A minibinder against a Eubacteriales phosphatase

The binder covered a largely helical surface of a phosphatase from Eubacteriales, where exposed nonpolar and aromatic side chains lay among charged residues and several loops. Structures and outcomes throughout were predicted by computation, and none was measured.

Target sequence: MQKNIILDFDGTLIDTERVMMRSVMEYAEMNGVPNDEEFMLKFVGVSPQYIAGLMKDRFGADFDAVGFINGAVDYFNKTLVTRPTPLMDGAKELLEFLKNDGWYMGLATSTYRKIVDFELKYHDIAKYFDVVVCGNEVEHTKPSPEIYLKTAGLMGVLPKNCFALEDSTVGIESALSAGMKTVAIPDLHKISDENREKCFAVVKDRYDAIRLFRSLDEKE

Starting binder, 67 residues: KVSDDEYNETLDELYDEAEDLVDAGESRDEVVEKWIEFSREYFSLEQQIETAMYGPLAWLFELFEKR

Structure prediction before any mutation:
Amino acid sequence: MQKNIILDFDGTLIDTERVMMRSVMEYAEMNGVPNDEEFMLKFVGVSPQYIAGLMKDRFGADFDAVGFINGAVDYFNKTLVTRPTPLMDGAKELLEFLKNDGWYMGLATSTYRKIVDFELKYHDIAKYFDVVVCGNEVEHTKPSPEIYLKTAGLMGVLPKNCFALEDSTVGIESALSAGMKTVAIPDLHKISDENREKCFAVVKDRYDAIRLFRSLDEKE
Amino acid sequence: KVSDDEYNETLDELYDEAEDLVDAGESRDEVVEKWIEFSREYFSLEQQIETAMYGPLAWLFELFEKR
Repeated sequence: MQKNIILDFDGTLIDTERVMMRSVMEYAEMNGVPNDEEFMLKFVGVSPQYIAGLMKDRFGADFDAVGFINGAVDYFNKTLVTRPTPLMDGAKELLEFLKNDGWYMGLATSTYRKIVDFELKYHDIAKYFDVVVCGNEVEHTKPSPEIYLKTAGLMGVLPKNCFALEDSTVGIESALSAGMKTVAIPDLHKISDENREKCFAVVKDRYDAIRLFRSLDEKE
Repeated sequence: KVSDDEYNETLDELYDEAEDLVDAGESRDEVVEKWIEFSREYFSLEQQIETAMYGPLAWLFELFEKR
């Protein structure tokens, strides 16, 4: 088995979407808008128009959904400046395992290079990645396979000899379309049964991912 | 409003402007307010959400902390 892996960033290594979700919940509470985690999870990965529809369905057609969404974005911008985006639980453990187990590692992220460079430096995890490809460095975003193909190309490896680790529908579809052995690590994104079946494996967290990759090593 | 093709270039310019404002001694509240104003002027609501979520302002944390 060749030990090449390309990791996603947001929702896989850093807890970007949970920070956003919690910020929206804080804003809702401040403004007397009923909310709960189950309802807020429906907002992940969907358009503002769809979110507005969900809110009107729950709170009535006269609910100012657009006003709420605008205010939530403003609140998020104001609060994000004051705190870092945390790592996902087990992220450093996974990266340290992969490094010590001899994996050649790439990062393929929709996030802008300047932000990725900051987050990698802040968390002291830049050292784990041999290649980094960011959202502003490709023409077509996920679910296009472009970012995974570019990352594998820069790593000098064939896509079919790469694993990919992804938490989102568009990311999983991107890696599958690139021909990679895709490992799904679902968190906030709902992943269809069809996509789960196409994946090499589905793991519940980064510790489960470590167990998976260790088991593959032992089969050699 | 900028096209999807122009989004990344415009975002890079807004990042540079935010850094210039911090270097000029603008308060955190003033930089954030100007960022929101710029974002609303140039970006669709979907682009504004994407910008907020994948977060240009998170890296400013280090700049303000060092002050």

In the starting model, the binder's first helix lay against target Tyr112 and Lys114, and its second against target Asp74, Asn77 and Lys78. The third reached target Met20, Pro48 and Phe76, while the following loop and fourth helix covered target Val81, Ile115 and Phe118. Each mutant was made from the best design up to that point, the current lead, and compared with it.

Mutant 1. Aspartate 16, which formed a salt bridge from the binder's first helix to target Lys114, was changed to proline. The binder was predicted to hold the target more loosely than the current lead did, and the mutation was dropped. No reliable bound arrangement emerged. Proline has neither a charge nor a backbone amide hydrogen, so it probably both removed the bridge and disturbed the helix.

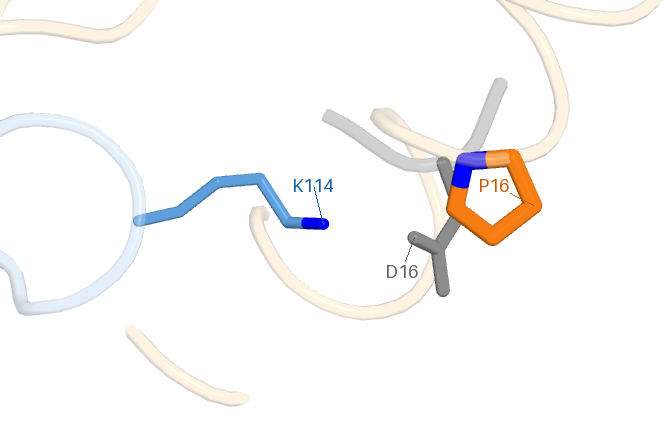
Aspartate 16 to proline beside target Lys114, with the old side chain in gray, the new one in orange and the target's residues in blue. Dashes in these pictures mark polar contacts in a single prediction; the description keeps to bonds found in a majority of the models.

Mutant 2. Isoleucine 36, in the binder's second helix, rested against target Asp74, Asn77 and Lys78 and was changed to phenylalanine. Predicted binding worsened, so isoleucine stayed. The mutant could not be placed on the target with confidence. A rigid aromatic ring may have been too large for the space between the two helices.

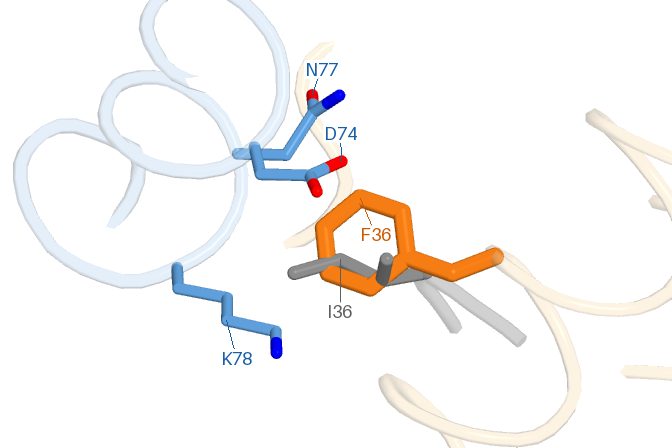
Isoleucine 36 to phenylalanine, with target Asp74, Asn77 and Lys78.

Mutant 3. Methionine 53, in the binder's third helix, touched target Glu17 and Met20 and was changed to glutamine. Against the current lead, the mutant was computed to be about equivalent and was not kept. Gln53 lay against target Thr16 and Met20 and made a backbone hydrogen bond with target Thr85. The binder shifted, gaining contacts at target Val73 and Asn77 but losing some at Pro48, Ile69 and Lys78, and these changes may have cancelled out.

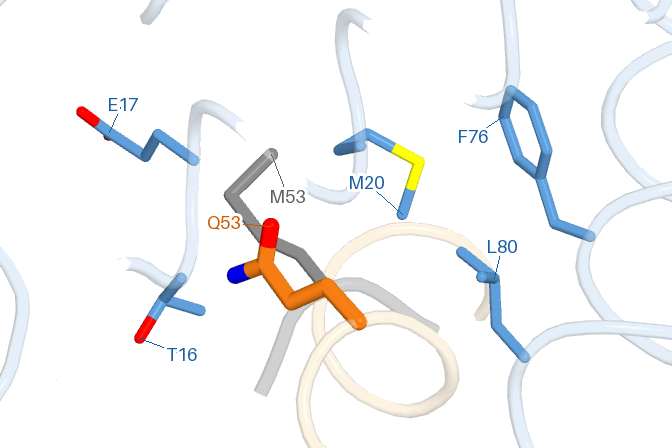
Methionine 53 to glutamine, with target Thr16, Glu17 and Met20.

Mutant 4. Tyrosine 54, in the binder's third helix, contacted target Asp10 and was changed to tryptophan. The modelled binder held on about as tightly as the current lead, which remained in place. Trp54 lay instead against target Thr111, Tyr112 and Ile115, and binder Ile49 reached target Val73. The site apparently accepted either aromatic side chain without rewarding the larger one.

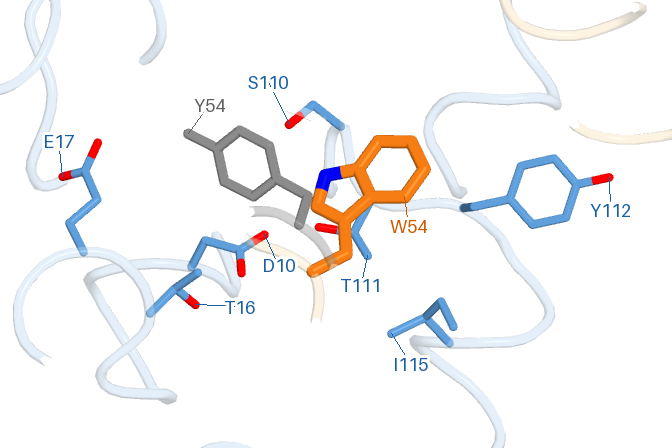
Tyrosine 54 to tryptophan, with target Asp10, Thr111, Tyr112 and Ile115.

Mutant 5. Tryptophan 59, in the binder's fourth helix, covered target Lys114 and Ile115 and was changed to methionine. Predicted binding held, and the mutation was not adopted. The binder settled in a different position, with Met59 against target Phe118 and binder Met53 against target Thr16. A flexible nonpolar chain seemed able to make up for the ring by finding another partner.

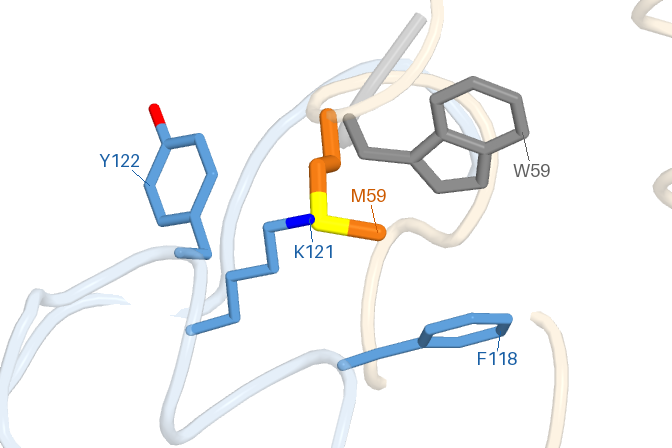
Tryptophan 59 to methionine, with the old binder laid onto the new pose near target Phe118, Lys121 and Tyr122.

Mutant 6. Phenylalanine 61, in the binder's fourth helix, leaned on target Val81 and was changed to glutamine. The prediction rated mutant and current lead roughly equivalent, so phenylalanine stayed. Gln61 only grazed target Val81 and Thr82, which suggested that the ring had contributed little at this stage.

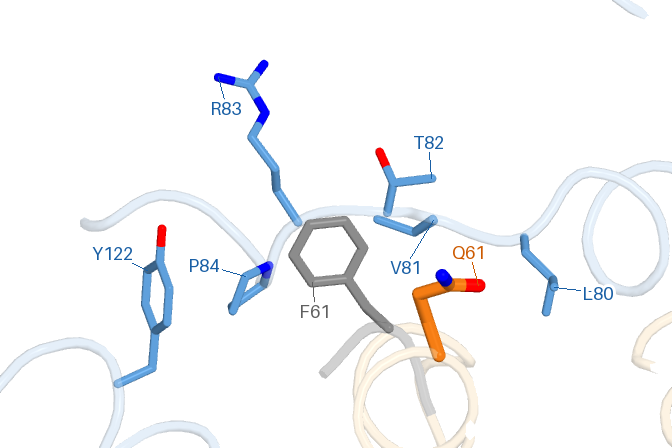
Phenylalanine 61 to glutamine, with target Val81, Thr82 and Pro84.

Mutant 7. Leucine 45, in the binder's third helix, sat against target Pro48 and Ile69 and was changed to arginine. The binder was expected to grip more loosely than the current lead, and the mutation was discarded. The model gave no dependable placement for it. A long, charged side chain was probably a poor match for this nonpolar patch.

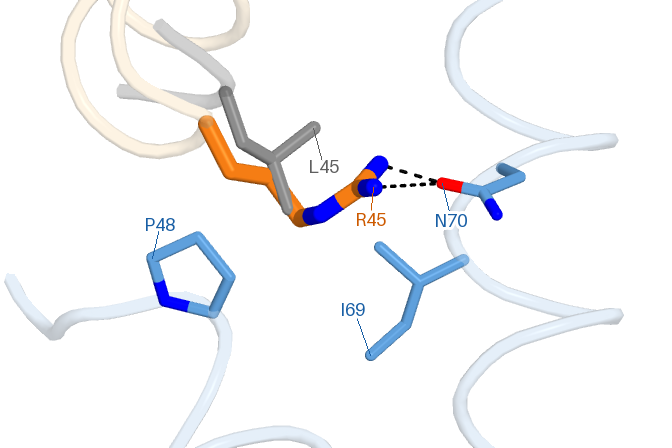
Leucine 45 to arginine, with target Pro48, Ile69 and Asn70.

Mutant 8. Binder methionine 53, still against target Glu17 and Met20, was changed to threonine. Computed binding improved, and this mutant became the current lead. Thr53 kept only the contact with target Met20, while binder Tyr54 gained one with target Glu17 and binder Ala58 formed a hydrogen bond with target Val81, backbone to backbone. Since the longer glutamine had brought no gain, a shorter side chain may have let neighboring residues settle closer.

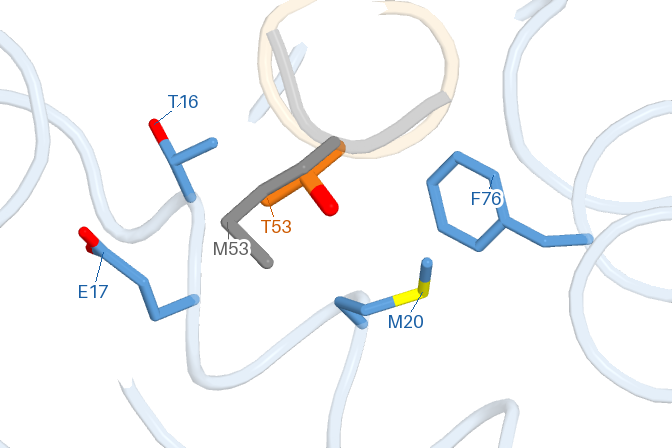
Methionine 53 to threonine, with target Glu17, Met20 and Phe76.

Mutant 9. Proline 56, in the loop between the binder's third and fourth helices, touched target Val81 and was changed to arginine. Against the current lead, predicted binding was stronger, and the mutation was carried forward with Thr53. Arg56 lay along target Phe76 and formed a salt bridge with target Glu119. Binder Tyr54 left target Thr16 and Glu17 for Ser110 and Thr111, and its backbone hydrogen-bonded to that of target Tyr112. The new charge pair was a likely cause, although freeing the loop from proline may also have helped.

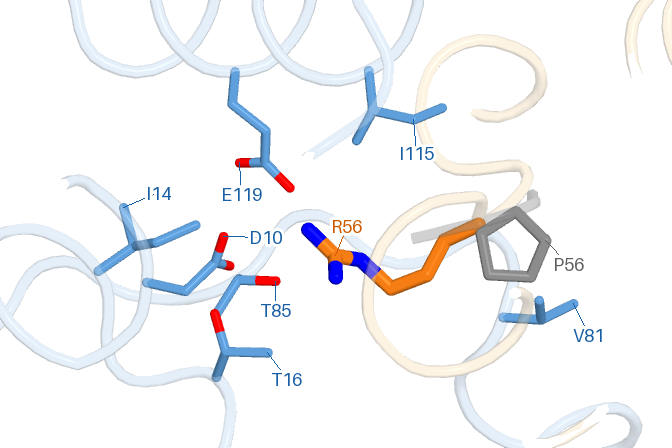
Proline 56 to arginine, with target Asp10, Val81 and Glu119.

Mutant 10. Alanine 52, in the binder's third helix, faced target Phe76 and was changed to valine. The modelled hold on the target was looser than that of the current lead, so alanine stayed. Val52 kept target Phe76 and added Met20, so the contacts did not explain the decline. Valine's branched side chain is less favorable in a helix, which may have mattered.

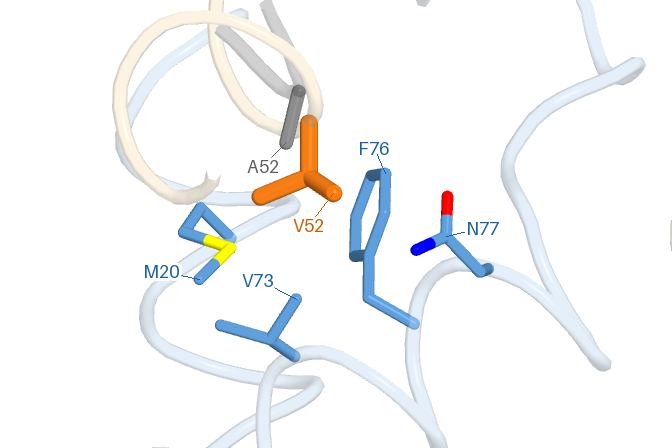
Alanine 52 to valine, with target Met20 and Phe76.

Mutant 11. Arginine 28, in the binder's second helix, hydrogen-bonded to target Thr82 and the backbone of target Lys78, and was changed to tyrosine. Predicted binding worsened sharply, and the mutation was dropped. Tyr28 touched target Thr82 but made neither bond, and binder Asn8 lost its packing against target Tyr112. The stiff ring probably could not replace arginine's reach and multiple hydrogen bond donors.

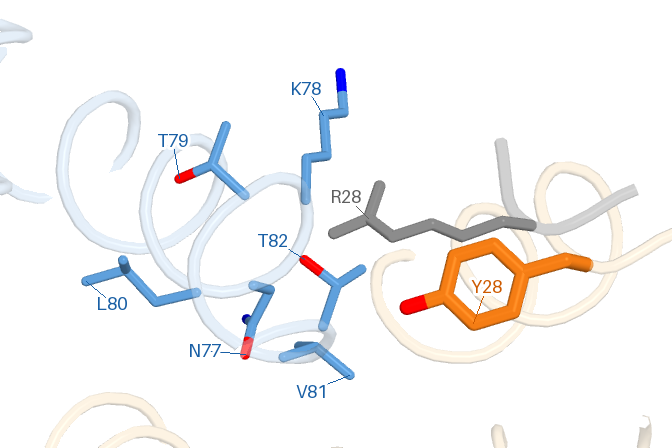
Arginine 28 to tyrosine, with target Lys78, Val81 and Thr82.

Mutant 12. Glutamate 19, in the binder's first helix, formed a salt bridge with target Lys114 and was changed to proline. The mutant was computed to bind far more weakly than the current lead and was discarded. Its position on the target was left uncertain. As at binder position 16, lost charge and a distorted helix were both plausible causes, and the mutation could not separate them.

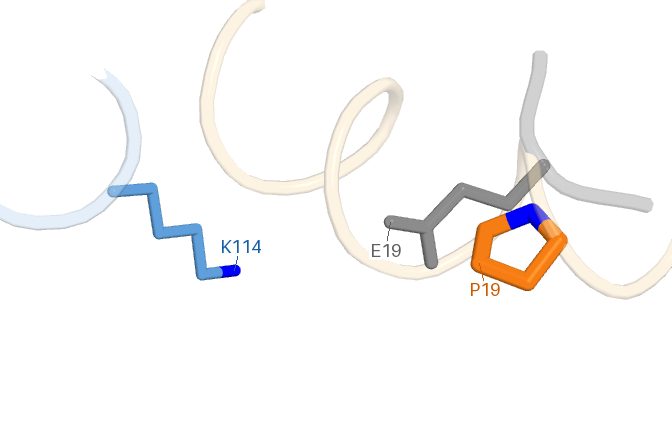
Glutamate 19 to proline, with target Lys114.

Mutant 13. Alanine 58, at the start of the binder's fourth helix, touched target Phe118 and shared a backbone hydrogen bond with target Val81. It was changed to serine. The binder was predicted to hold on more tightly than the current lead and replaced it. Ser58 stayed against target Phe118 and exchanged the backbone bond for a hydrogen bond to target Glu119. Binder Ile49, Arg56 and Leu57 gained contacts with target Ile69, Thr16 and Asn77, respectively. The hydroxyl probably gave the carboxylate a partner while adding little bulk.

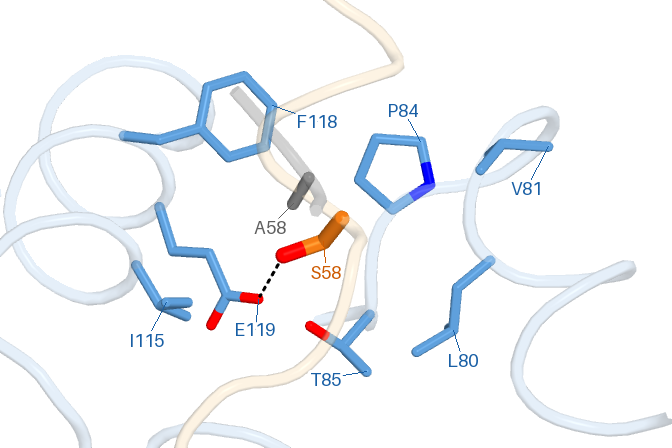
Alanine 58 to serine, with target Val81, Phe118 and Glu119.

Mutant 14. Binder glutamate 19, still paired with target Lys114, was changed to aspartate. Modelled binding worsened, and glutamate was retained. Asp19 preserved the salt bridge, but binder Ile49 lost contact with target Ile69. Charge alone therefore seemed insufficient, and glutamate's extra length or greater preference for helices may have counted.

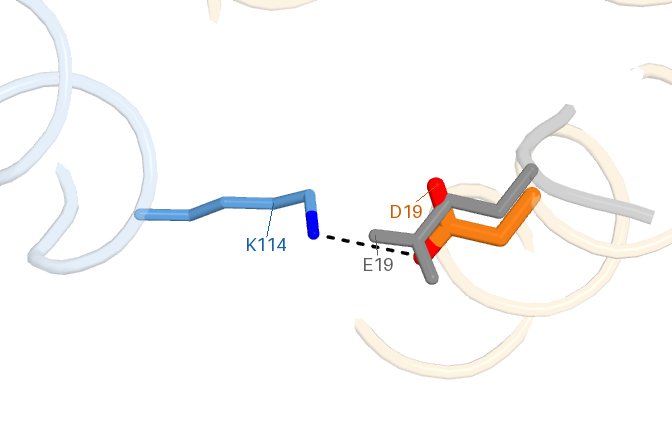
Glutamate 19 to aspartate, with target Lys114.

Mutant 15. Binder serine 58, which touched target Phe118 and hydrogen-bonded to target Glu119, was changed to histidine. Compared with the current lead, predicted binding was much weaker, so serine stayed. His58 kept both interactions and also pressed against target Pro84 and Glu119. Elsewhere, contacts appeared at target Asn77 and Asp10, but binder Arg28 and Val32 came away from target Val81, and binder Ile49 from target Ile69. The ring may have wedged apart surfaces that alanine and serine had allowed to meet.

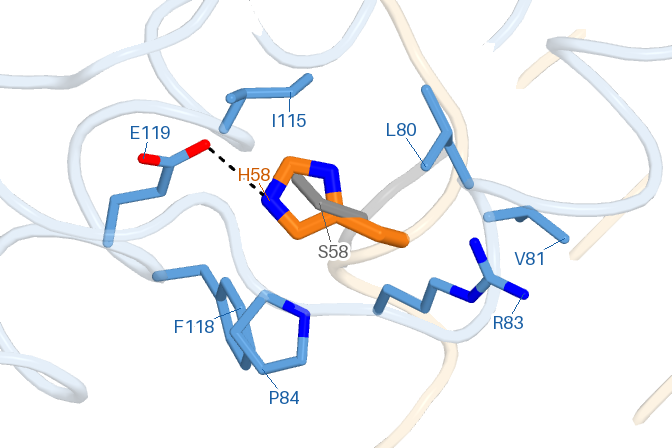
Serine 58 to histidine, with target Pro84, Phe118 and Glu119.

Mutant 16. Glycine 55, in the loop after the binder's third helix, only brushed target Tyr112 and Ile115 and was changed to arginine. The expected hold was about as tight as the current lead's, and glycine stayed. Arg55 lay against target Tyr112 and hydrogen-bonded to the backbone of target Ser110. Among other changes, binder Tyr15 lost target Lys114 and Ile115, and binder Arg28 traded target Val81 for a hydrogen bond to Thr82. Gains and losses appeared to balance.

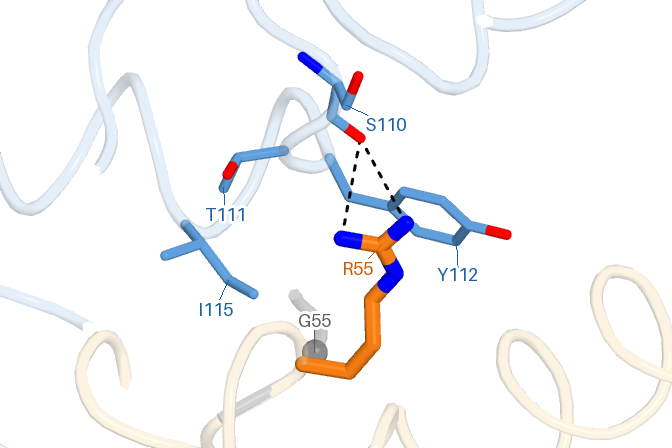
Glycine 55 to arginine, with target Ser110, Tyr112 and Ile115.

Mutant 17. Binder phenylalanine 61, by now in contact with target Val81, Thr82, Pro84, Phe118 and Tyr122, was changed to leucine. Computed binding held, and the current lead was unchanged. Leu61 touched only target Pro84. Binder Phe64 gained contact with target Val81 as binder Arg28 lost it, and binder Ile49 left target Ile69. As with glutamine earlier, the ring seemed dispensable, here despite its many neighbors.

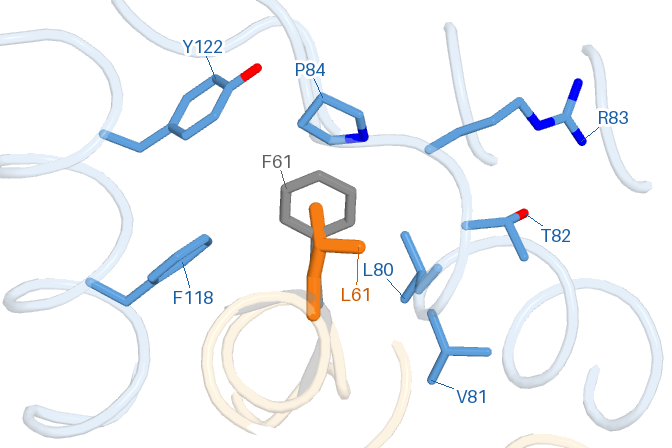
Phenylalanine 61 to leucine, with target Val81, Pro84, Phe118 and Tyr122.

The best design overall was mutant 13, which combined methionine 53 to threonine, proline 56 to arginine and alanine 58 to serine. It was predicted to bind far better than the starting binder, and its interface was modelled with confidence.

Final binder: KVSDDEYNETLDELYDEAEDLVDAGESRDEVVEKWIEFSREYFSLEQQIETATYGRLSWLFELFEKR

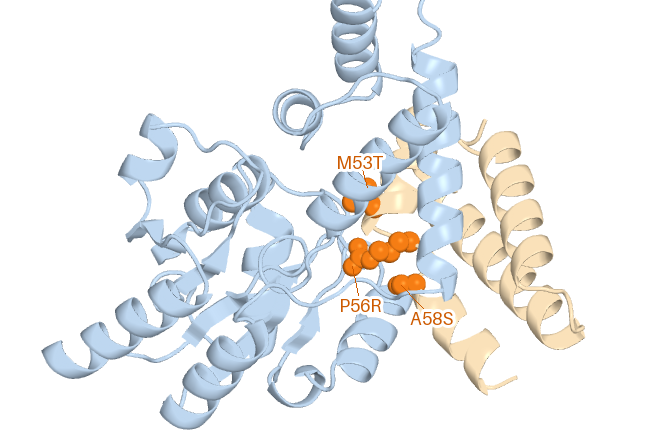
The final complex, with the target in pale blue, the binder in pale orange and the side chains that differ from the start as orange spheres.

The predictions favored a close, partly polar fit where the binder's third helix turned into its fourth. Position 53 did best with a short threonine against target Met20, position 56 with an arginine that in the final model bridged target Asp10 and Glu119, and position 58 with a small hydroxyl directed at that same glutamate. Around this center, they favored binder Glu19 opposite target Lys114, binder Arg28 bonding to the target backbone near Val81, and aliphatic side chains at binder positions 36 and 45, the latter on target Pro48 and Ile69.

Binder positions 54, 55, 59 and 61 tolerated the replacements tried, without gain. The predictions argued against proline at 16 or 19, a shorter acid at 19, tyrosine at 28, arginine at 45, and bulkier side chains at 36, 52 or 58, even where the larger residue touched more of the target.